Researcher: The target is a lumazine-binding protein from Micrococcales, and the binder is a 68-residue minibinder.

Target sequence: MSEAAAVEAAVQQYVDGCKAADADAVRDAFDENSVMWGYLGPDYVTMTGAEFAANVVATAEPSGPEYSFEIHGITVTGDVAHAVLDERGFLGADFRNHFGLVKRDGAWRITSKVFTTV

Starting binder: QNKEEAIKALEKKIQFAQMFLIFIQAKIKRIPDDDEGEEEARRLEKMAKKLEKRISKLEKEEKELKSQ

Here is the predicted structure of the unmutated complex.
């Protein structure tokens, strides 16, 4: 498996967790020190990855057939990476997410999520 | 001191949950009135109800913490 494929798989874990409203899976996709910043409509919000899992994913319902996604924009430099996740039909909205990732102990984890609604 | 920090953390959670609820409710209003839209609206309505319960729980926790 290439490093780019491993980074894509890490983002796929986030996607699968969000689709299933599986807060534990989403928390595990994030590094323990992860943080996110972005725009929910016109509102600027910040929270940790753990807070996102516990307060957003845990309150969600599993996504319906309207949900779709695309993972792209993957770049890898050593043990750090960036990826883009476009989502449609998550929480009734469409999102573009910019992920920062690190590889620690043989596993890629999301350290940062910078996002907006589109 | 720790009590003040805990109250501020609760207020942040309440503010976010209230904003998220308003966001979800706005999405529900814009869903097309057809079979596919009804299913999406139903999912969002369940999320809104969960958020209302969470807000109520957080407000109760804040009130109790402030009253000790």
């Amino acid at each position: 498996m290439s490093e780019a494929a491993a980074v894509e798989a890490a983002v796929q874990q986030y996607v699968d967790g969000c689709k299933a409203a599986d807060a534990d899976a989403v928390r595990d996709a994030f590094d323990e020190n992860s943080v996110m910043w972005g725009y929910l409509g016109p509102d600027y919000v910040t929270m940790t990855g753990a807070e996102f899992a516990a307060n957003v994913v845990a309150t969600a319902e599993p996504s319906g057939p309207e949900y779709s996604f695309e993972i792209h924009g993957i770049t890898v430099t050593g043990d750090v990476a960036h990826a883009v996740l476009d989502e449609r039909g998550f929480l009734g909205a469409d999102f573009r997410n910019h992920f920062g990732l690190v590889k620690r102990d043989g596993a890629w984890r999301i350290t940062s999520k910078v996002f907006t609604t589109v | 001191q720790n009590k003040e920090e805990a109250i501020k953390a609760l207020e942040k959670k309440i503010q976010f949950a209230q904003m998220f609820l308003i966001f979800i409710q706005a999405k529900i209003k814009r869903i097309p009135d057809d079979d596919e839209g009804e299913e999406e609206a139903r999912r969002l309505e369940k999320m809104a109800k969960k958020l209302e319960k969470r807000i109520s729980k957080l407000e109760k926790e804040e009130k109790e913490l402030k009253s000790q």

Where do they meet?

Modeller: Two binder helices lie across a site made of strands, a helix and loops. The target offers hydrophobic side chains, including Leu40, Met47, Val56 and Leu91, along with polar Asn55 and acidic Glu51, Glu61 and Glu66. All structures and binding effects here are computed, not measured.

Researcher: What does Leu44Ala, in the binder's second helix, do to binding strength?

Modeller: Predicted strength decreases. Leu44 rests against the target's Leu91 and Gly92, and with alanine the binder cannot be placed reliably. A methyl group is probably too short to cover that loop. The starting design remains the parent, the best so far, on which the next change is made.

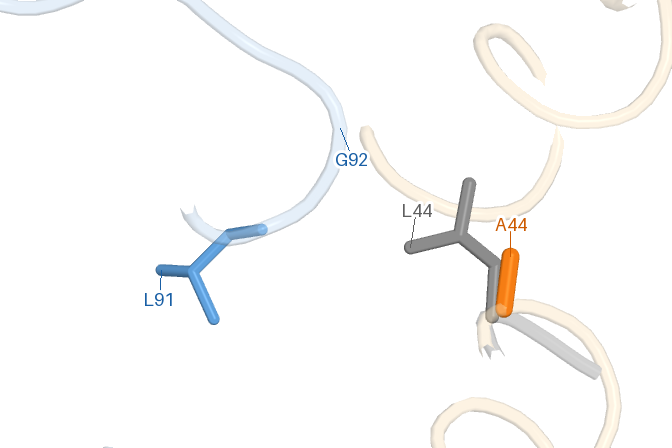
Leu44Ala overlaid on the parent's pose, with the old side chain gray, the new one orange, and target Leu91 and Gly92 blue. The close-ups each come from a single predicted structure, whose polar contacts are dashed; the discussion ignores those that don't recur across predictions.

Researcher: Would Phe16Ile, in the first helix, leave binding unaffected?

Modeller: No, predicted binding rises sharply. Phenylalanine contacts the target's Val45, Met47 and Val56, whereas isoleucine meets its Met47, Glu51 and Asn55. Binder Phe20 also gains target Leu40 and Met47, and binder Phe23 gains Gly41. The compact, branched side chain may let those rings settle more closely. This becomes the parent.

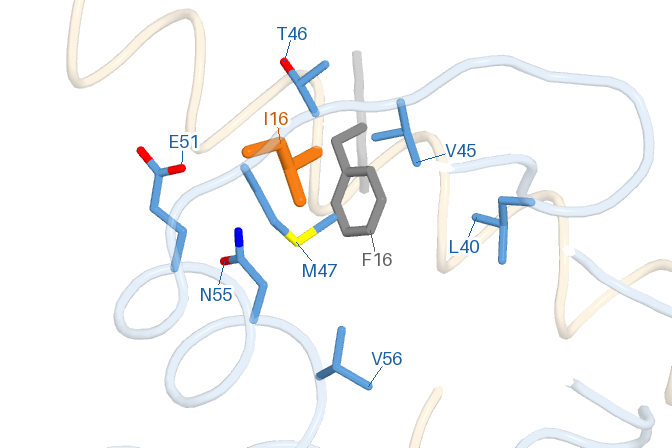
Phe16Ile beside target Val45, Met47, Glu51, Asn55 and Val56.

Researcher: Does Lys13Asp, a turn earlier, disrupt association?

Modeller: No, modelled association is strongly promoted. Lysine only grazes target Asn55, while aspartate sits against it and forms a hydrogen bond, despite the like charge of target Glu51 nearby. Either the new bond or the removal of lysine could be responsible. The parent now carries Lys13Asp/Phe16Ile.

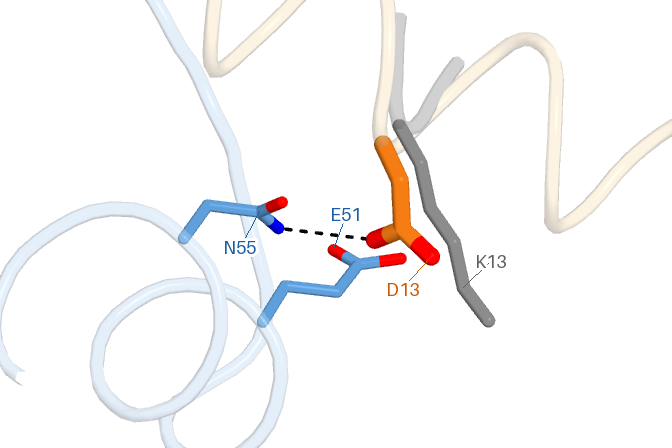
Lys13Asp beside target Glu51 and Asn55.

Researcher: Would Arg54Tyr, in the second helix, count as affinity-maturing?

Modeller: No, it erodes predicted affinity. Both side chains touch and hydrogen-bond to target Asn55, and tyrosine adds Thr59, so the local contacts don't explain the decline. Arginine's charge may suit this acidic target better.

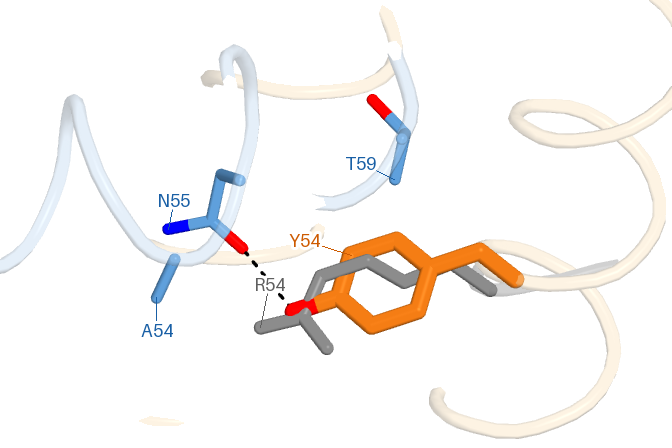
Arg54Tyr beside target Ala54, Asn55 and Thr59.

Researcher: Does Ile16Arg improve affinity?

Modeller: No, computed affinity drops steeply. Isoleucine's fit against target Met47, Glu51 and Asn55 gives way to an uncertain placement of the binder. Even with a glutamate close by, a long, charged side chain seems ill suited to this spot.

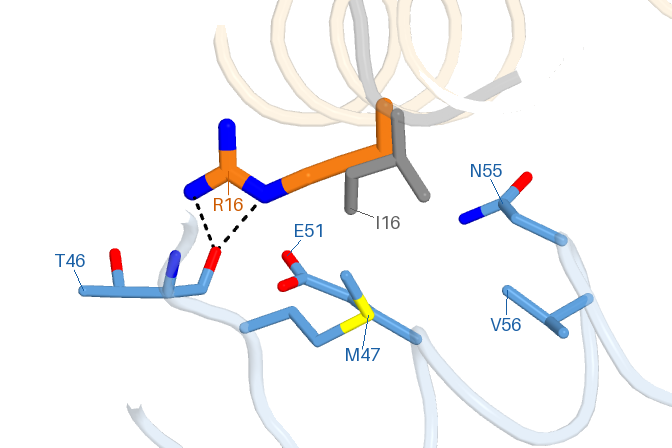
Ile16Arg beside target Met47, Glu51 and Asn55.

Researcher: Is binding lost with Asp13Ala?

Modeller: No, it is predicted to be about the same. Alanine gives up the hydrogen bond and only brushes target Asn55, but it also removes the like charge near Glu51. Those effects may cancel, or the earlier gain may have come mainly from removing lysine. The parent keeps Asp13.

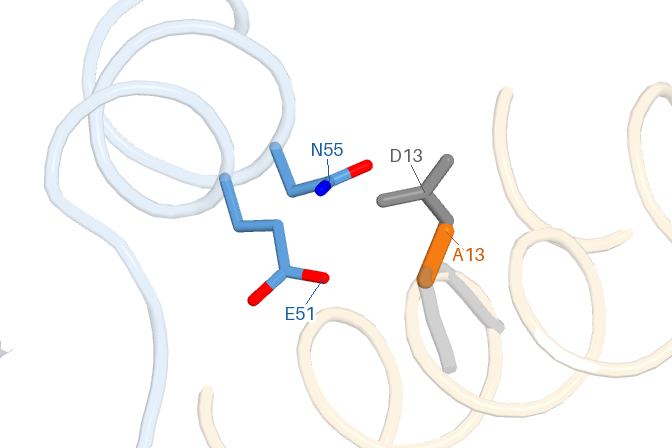
Asp13Ala beside target Glu51 and Asn55.

Researcher: How does Arg43Ile, in the second helix, affect binding strength?

Modeller: It is expected to decrease. Arginine lies against target Glu61 and forms a salt bridge with Glu66. Isoleucine keeps the Glu61 contact but cannot pair with a charge, which probably accounts for the loss.

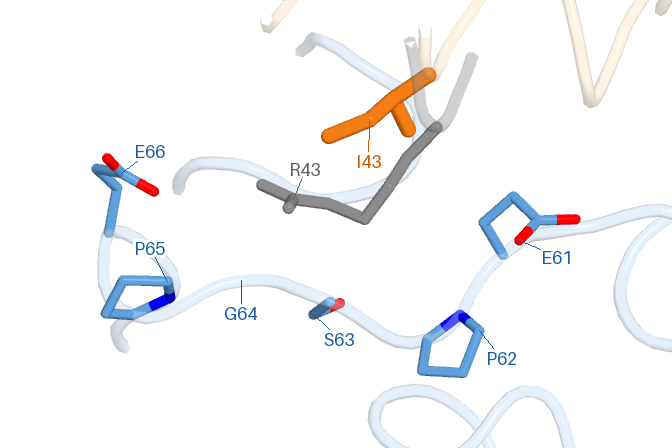
Arg43Ile beside the target loop from Glu61 to Glu66.

Researcher: Is it true that Arg43Leu leaves binding unchanged?

Modeller: No, modelled binding drops. Leucine also forfeits the bridge to target Glu66 and scarcely reaches Glu61. New contacts elsewhere, such as binder Ile24 with target Leu91, apparently cannot compensate.

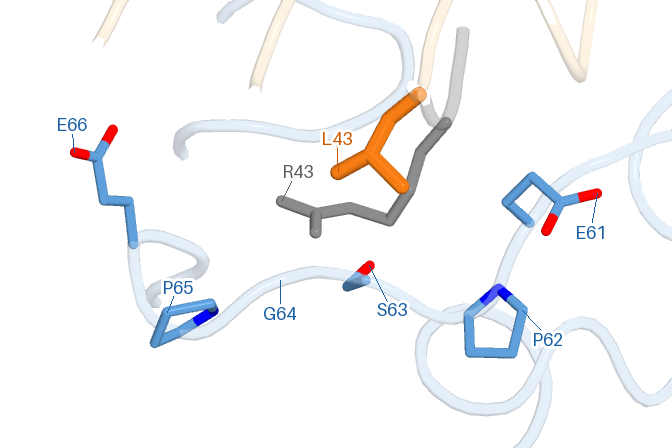
Arg43Leu beside the target loop from Glu61 to Glu66.

Researcher: Does Lys12Phe, in the first helix, disrupt association?

Modeller: Yes, predicted association weakens. Lysine forms a salt bridge with target Glu51. Phenylalanine still touches that residue and adds the target's Met47, but the extra hydrophobic contact seems worth less than the charge pair.

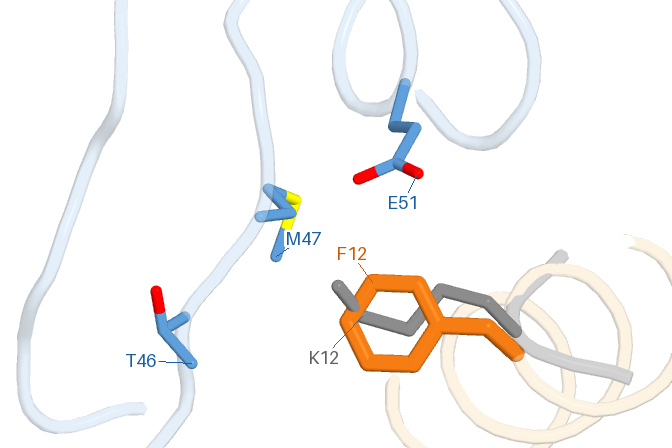
Lys12Phe beside target Thr46, Met47 and Glu51.

Researcher: Would Phe23Ser, further along that helix, mature affinity?

Modeller: No, it severely erodes computed affinity. The ring spans target Leu40, Gly41, Ala93, Phe95 and Thr117, and serine retains only Leu40. A small polar side chain probably leaves this largely hydrophobic patch uncovered.

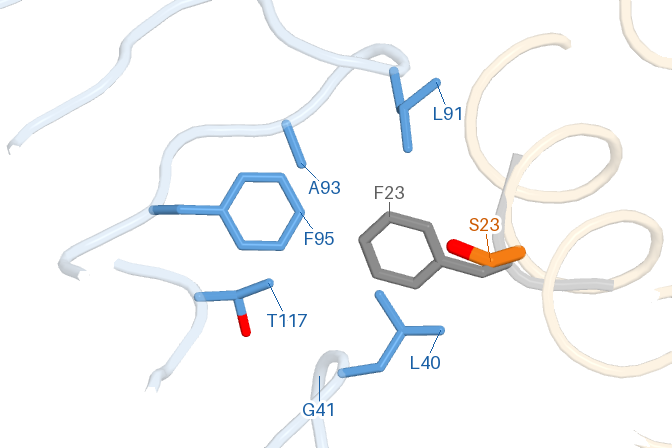
Phe23Ser beside target Leu40, Gly41, Ala93, Phe95 and Thr117.

Researcher: Does Leu58Ile, late in the second helix, improve affinity?

Modeller: No, predicted affinity is steady. Either isomer only skims target Asn55, so branching appears to matter little at this edge. Leu58 stays.

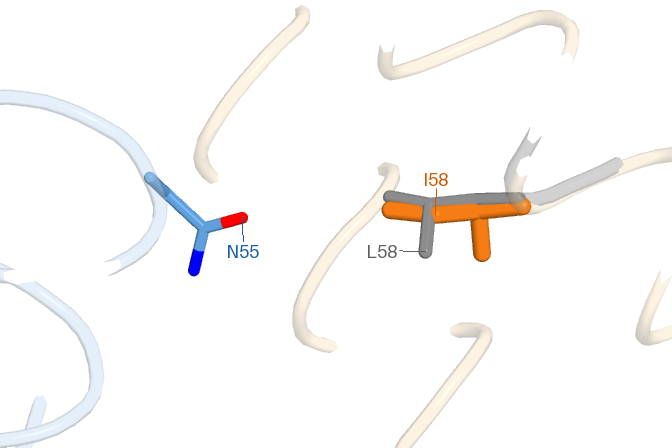
Leu58Ile beside target Asn55.

Researcher: Is binding lost with Lys27Ile, in the first helix?

Modeller: No, it is essentially preserved in the prediction. Both residues lean on target Gly92, suggesting that this contact needs no charge. Binder Phe23 loses target Thr117 without evident cost. The parent keeps Lys27.

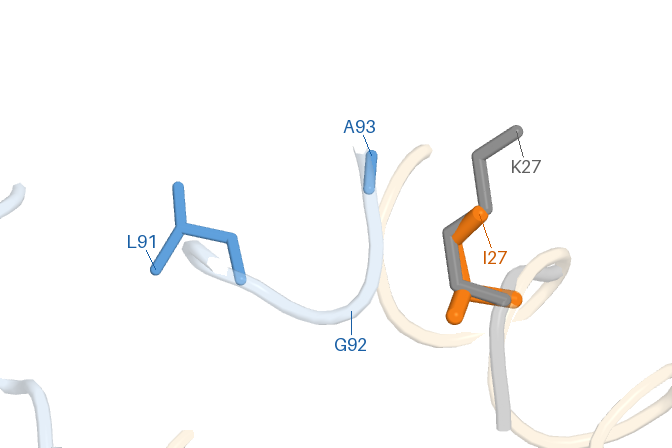
Lys27Ile beside target Leu91, Gly92 and Ala93.

Researcher: What is the impact of Arg54Phe?

Modeller: Computed binding strength decreases. The ring contacts target Asn55 and Thr59 but lacks arginine's hydrogen bond to Asn55. Since tyrosine keeps that bond and also fares worse, the likelier common cause is the lost charge or the rigid ring.

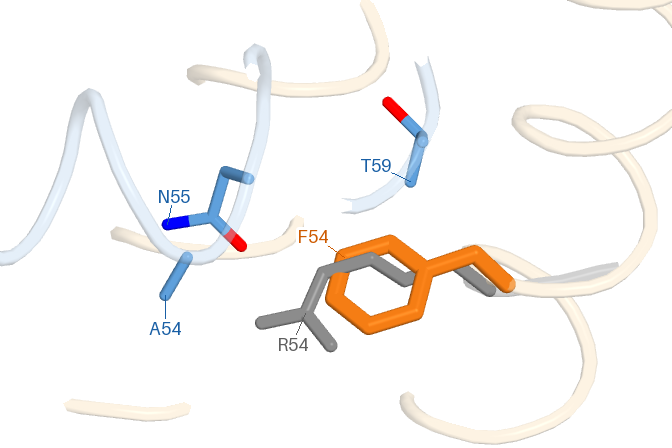
Arg54Phe beside target Ala54, Asn55 and Thr59.

Researcher: Would Leu51Glu, a turn earlier, leave binding unaffected?

Modeller: No, predicted binding falls sharply. Leucine sits against target Thr59, and the glutamate variant has no dependable bound arrangement. A carboxylate may be costly to bury there, or may disturb how the binder's helices fit together.

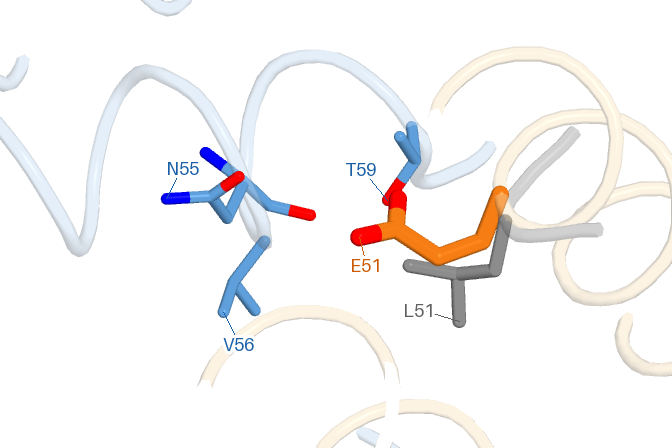
Leu51Glu overlaid on the parent's pose, beside target Asn55, Val56 and Thr59.

Researcher: Does Ile16Met disrupt association?

Modeller: Yes, modelled association is badly disrupted. Methionine keeps target Met47 and Glu51 but loses Asn55, and the binder's own Met47 shifts off target Val56 and Thr59. Hydrophobicity alone seems insufficient at position 16, where isoleucine's short, branched shape may help seat both helices.

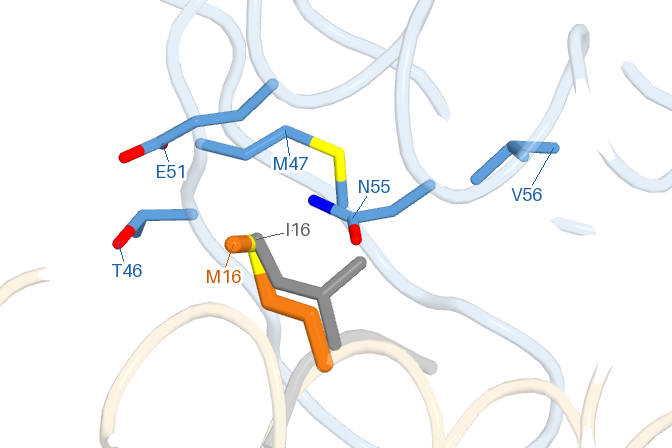
Ile16Met beside target Met47, Glu51, Asn55 and Val56.

Researcher: Is Met19Ile, in the first helix, an affinity-maturing change?

Modeller: No, expected affinity stays flat. Both side chains rest on Val45 in a target strand, which seems to accept either hydrophobic shape. Met19 stays.

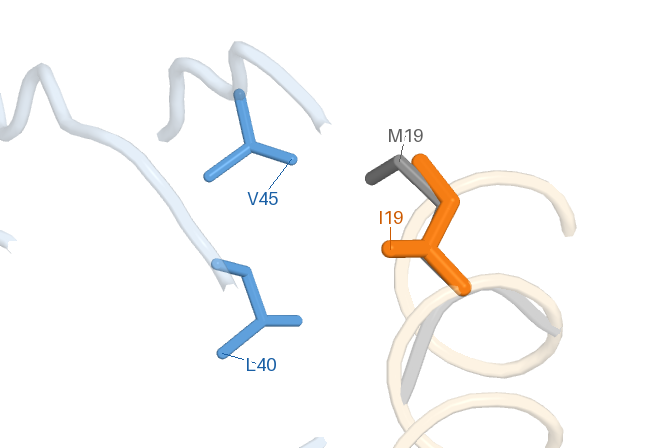
Met19Ile beside target Leu40 and Val45.

Researcher: Does affinity improve with Arg43Glu?

Modeller: No, predicted affinity drops a long way. The salt bridge to target Glu66 disappears, and Glu61 is hardly touched. The loss exceeds those in the isoleucine and leucine trials, consistent with the acidic loop repelling a negative charge.

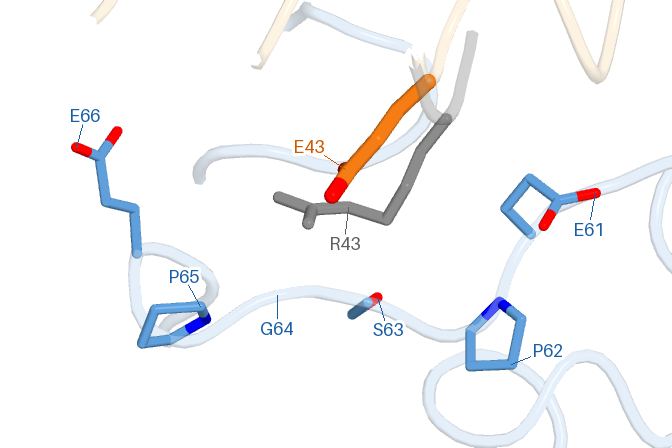
Arg43Glu beside the target loop from Glu61 to Glu66.

Researcher: Is binding lost with Phe23Leu?

Modeller: Yes, computed binding declines. In place of the ring's broad contact, leucine only grazes target Leu40, Leu91, Ala93 and Phe95. It costs less than serine, suggesting that hydrophobic character helps but the patch also needs the ring's reach.

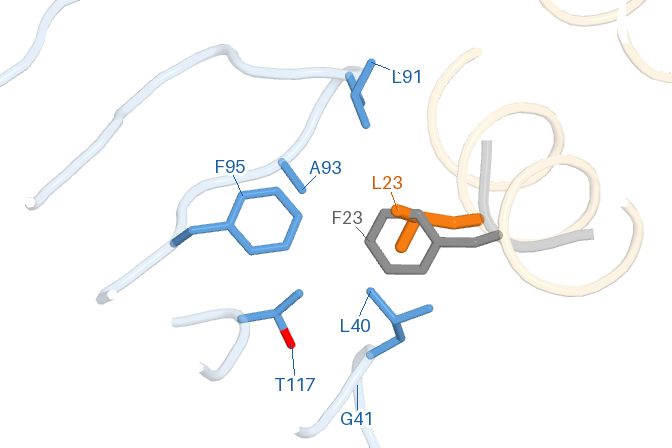
Phe23Leu beside target Leu40, Leu91, Ala93 and Phe95.

Researcher: What does Glu40Leu, in the second helix, do to binding strength?

Modeller: Predicted strength is essentially unaffected. Glutamate lies against the like-charged target Glu66, while leucine just brushes Glu66 and Gly92. Any relief from repulsion may be small or offset by lost contact. Glu40 stays.

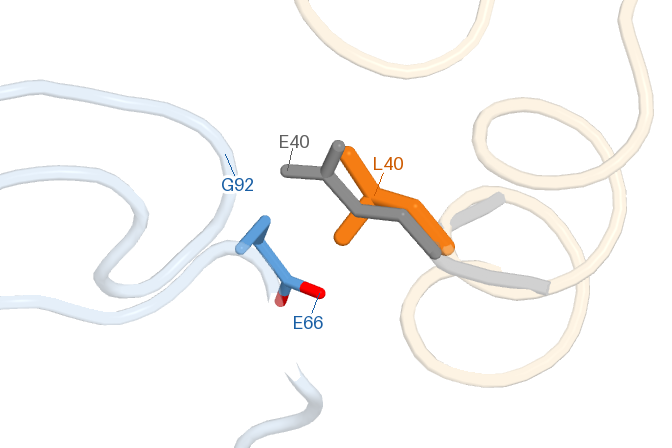
Glu40Leu beside target Glu66 and Gly92.

Researcher: Which design is best overall?

Modeller: Lys13Asp/Phe16Ile, which is predicted to bind far better than the start and has a confidently modelled interface.

Its sequence: QNKEEAIKALEKDIQIAQMFLIFIQAKIKRIPDDDEGEEEARRLEKMAKKLEKRISKLEKEEKELKSQ

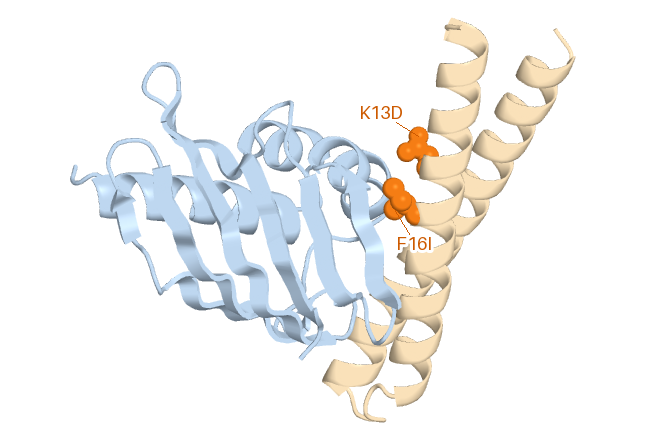
The final complex, with the target pale blue, the binder pale orange, and binder Asp13 and Ile16 as orange spheres.

Researcher: What does this target want from a binder?

Modeller: The predictions favor a closely fitted hydrophobic center. On the binder's first helix, that means compact, branched Ile16 against target Met47 and aromatic Phe23 across the patch around target Leu40 and Phe95. On the second, it means Leu44 against target Leu91 and Leu51 against Thr59. Binder Phe20 and Met47 also make broad contact, though no trial tests them.

Around that center, they favor positive side chains: binder Lys12 paired with target Glu51, Arg43 with target Glu66, and Arg54 beside target Asn55. At binder position 13, aspartate or alanine is preferred to lysine, while positions 19, 27, 40 and 58 tolerate the hydrophobic replacements tried.

They argue against shrinking Phe23 or Leu44, placing phenylalanine, methionine or arginine at 16, trading those positive residues for hydrophobic or aromatic ones, and putting glutamate at 43 or 51.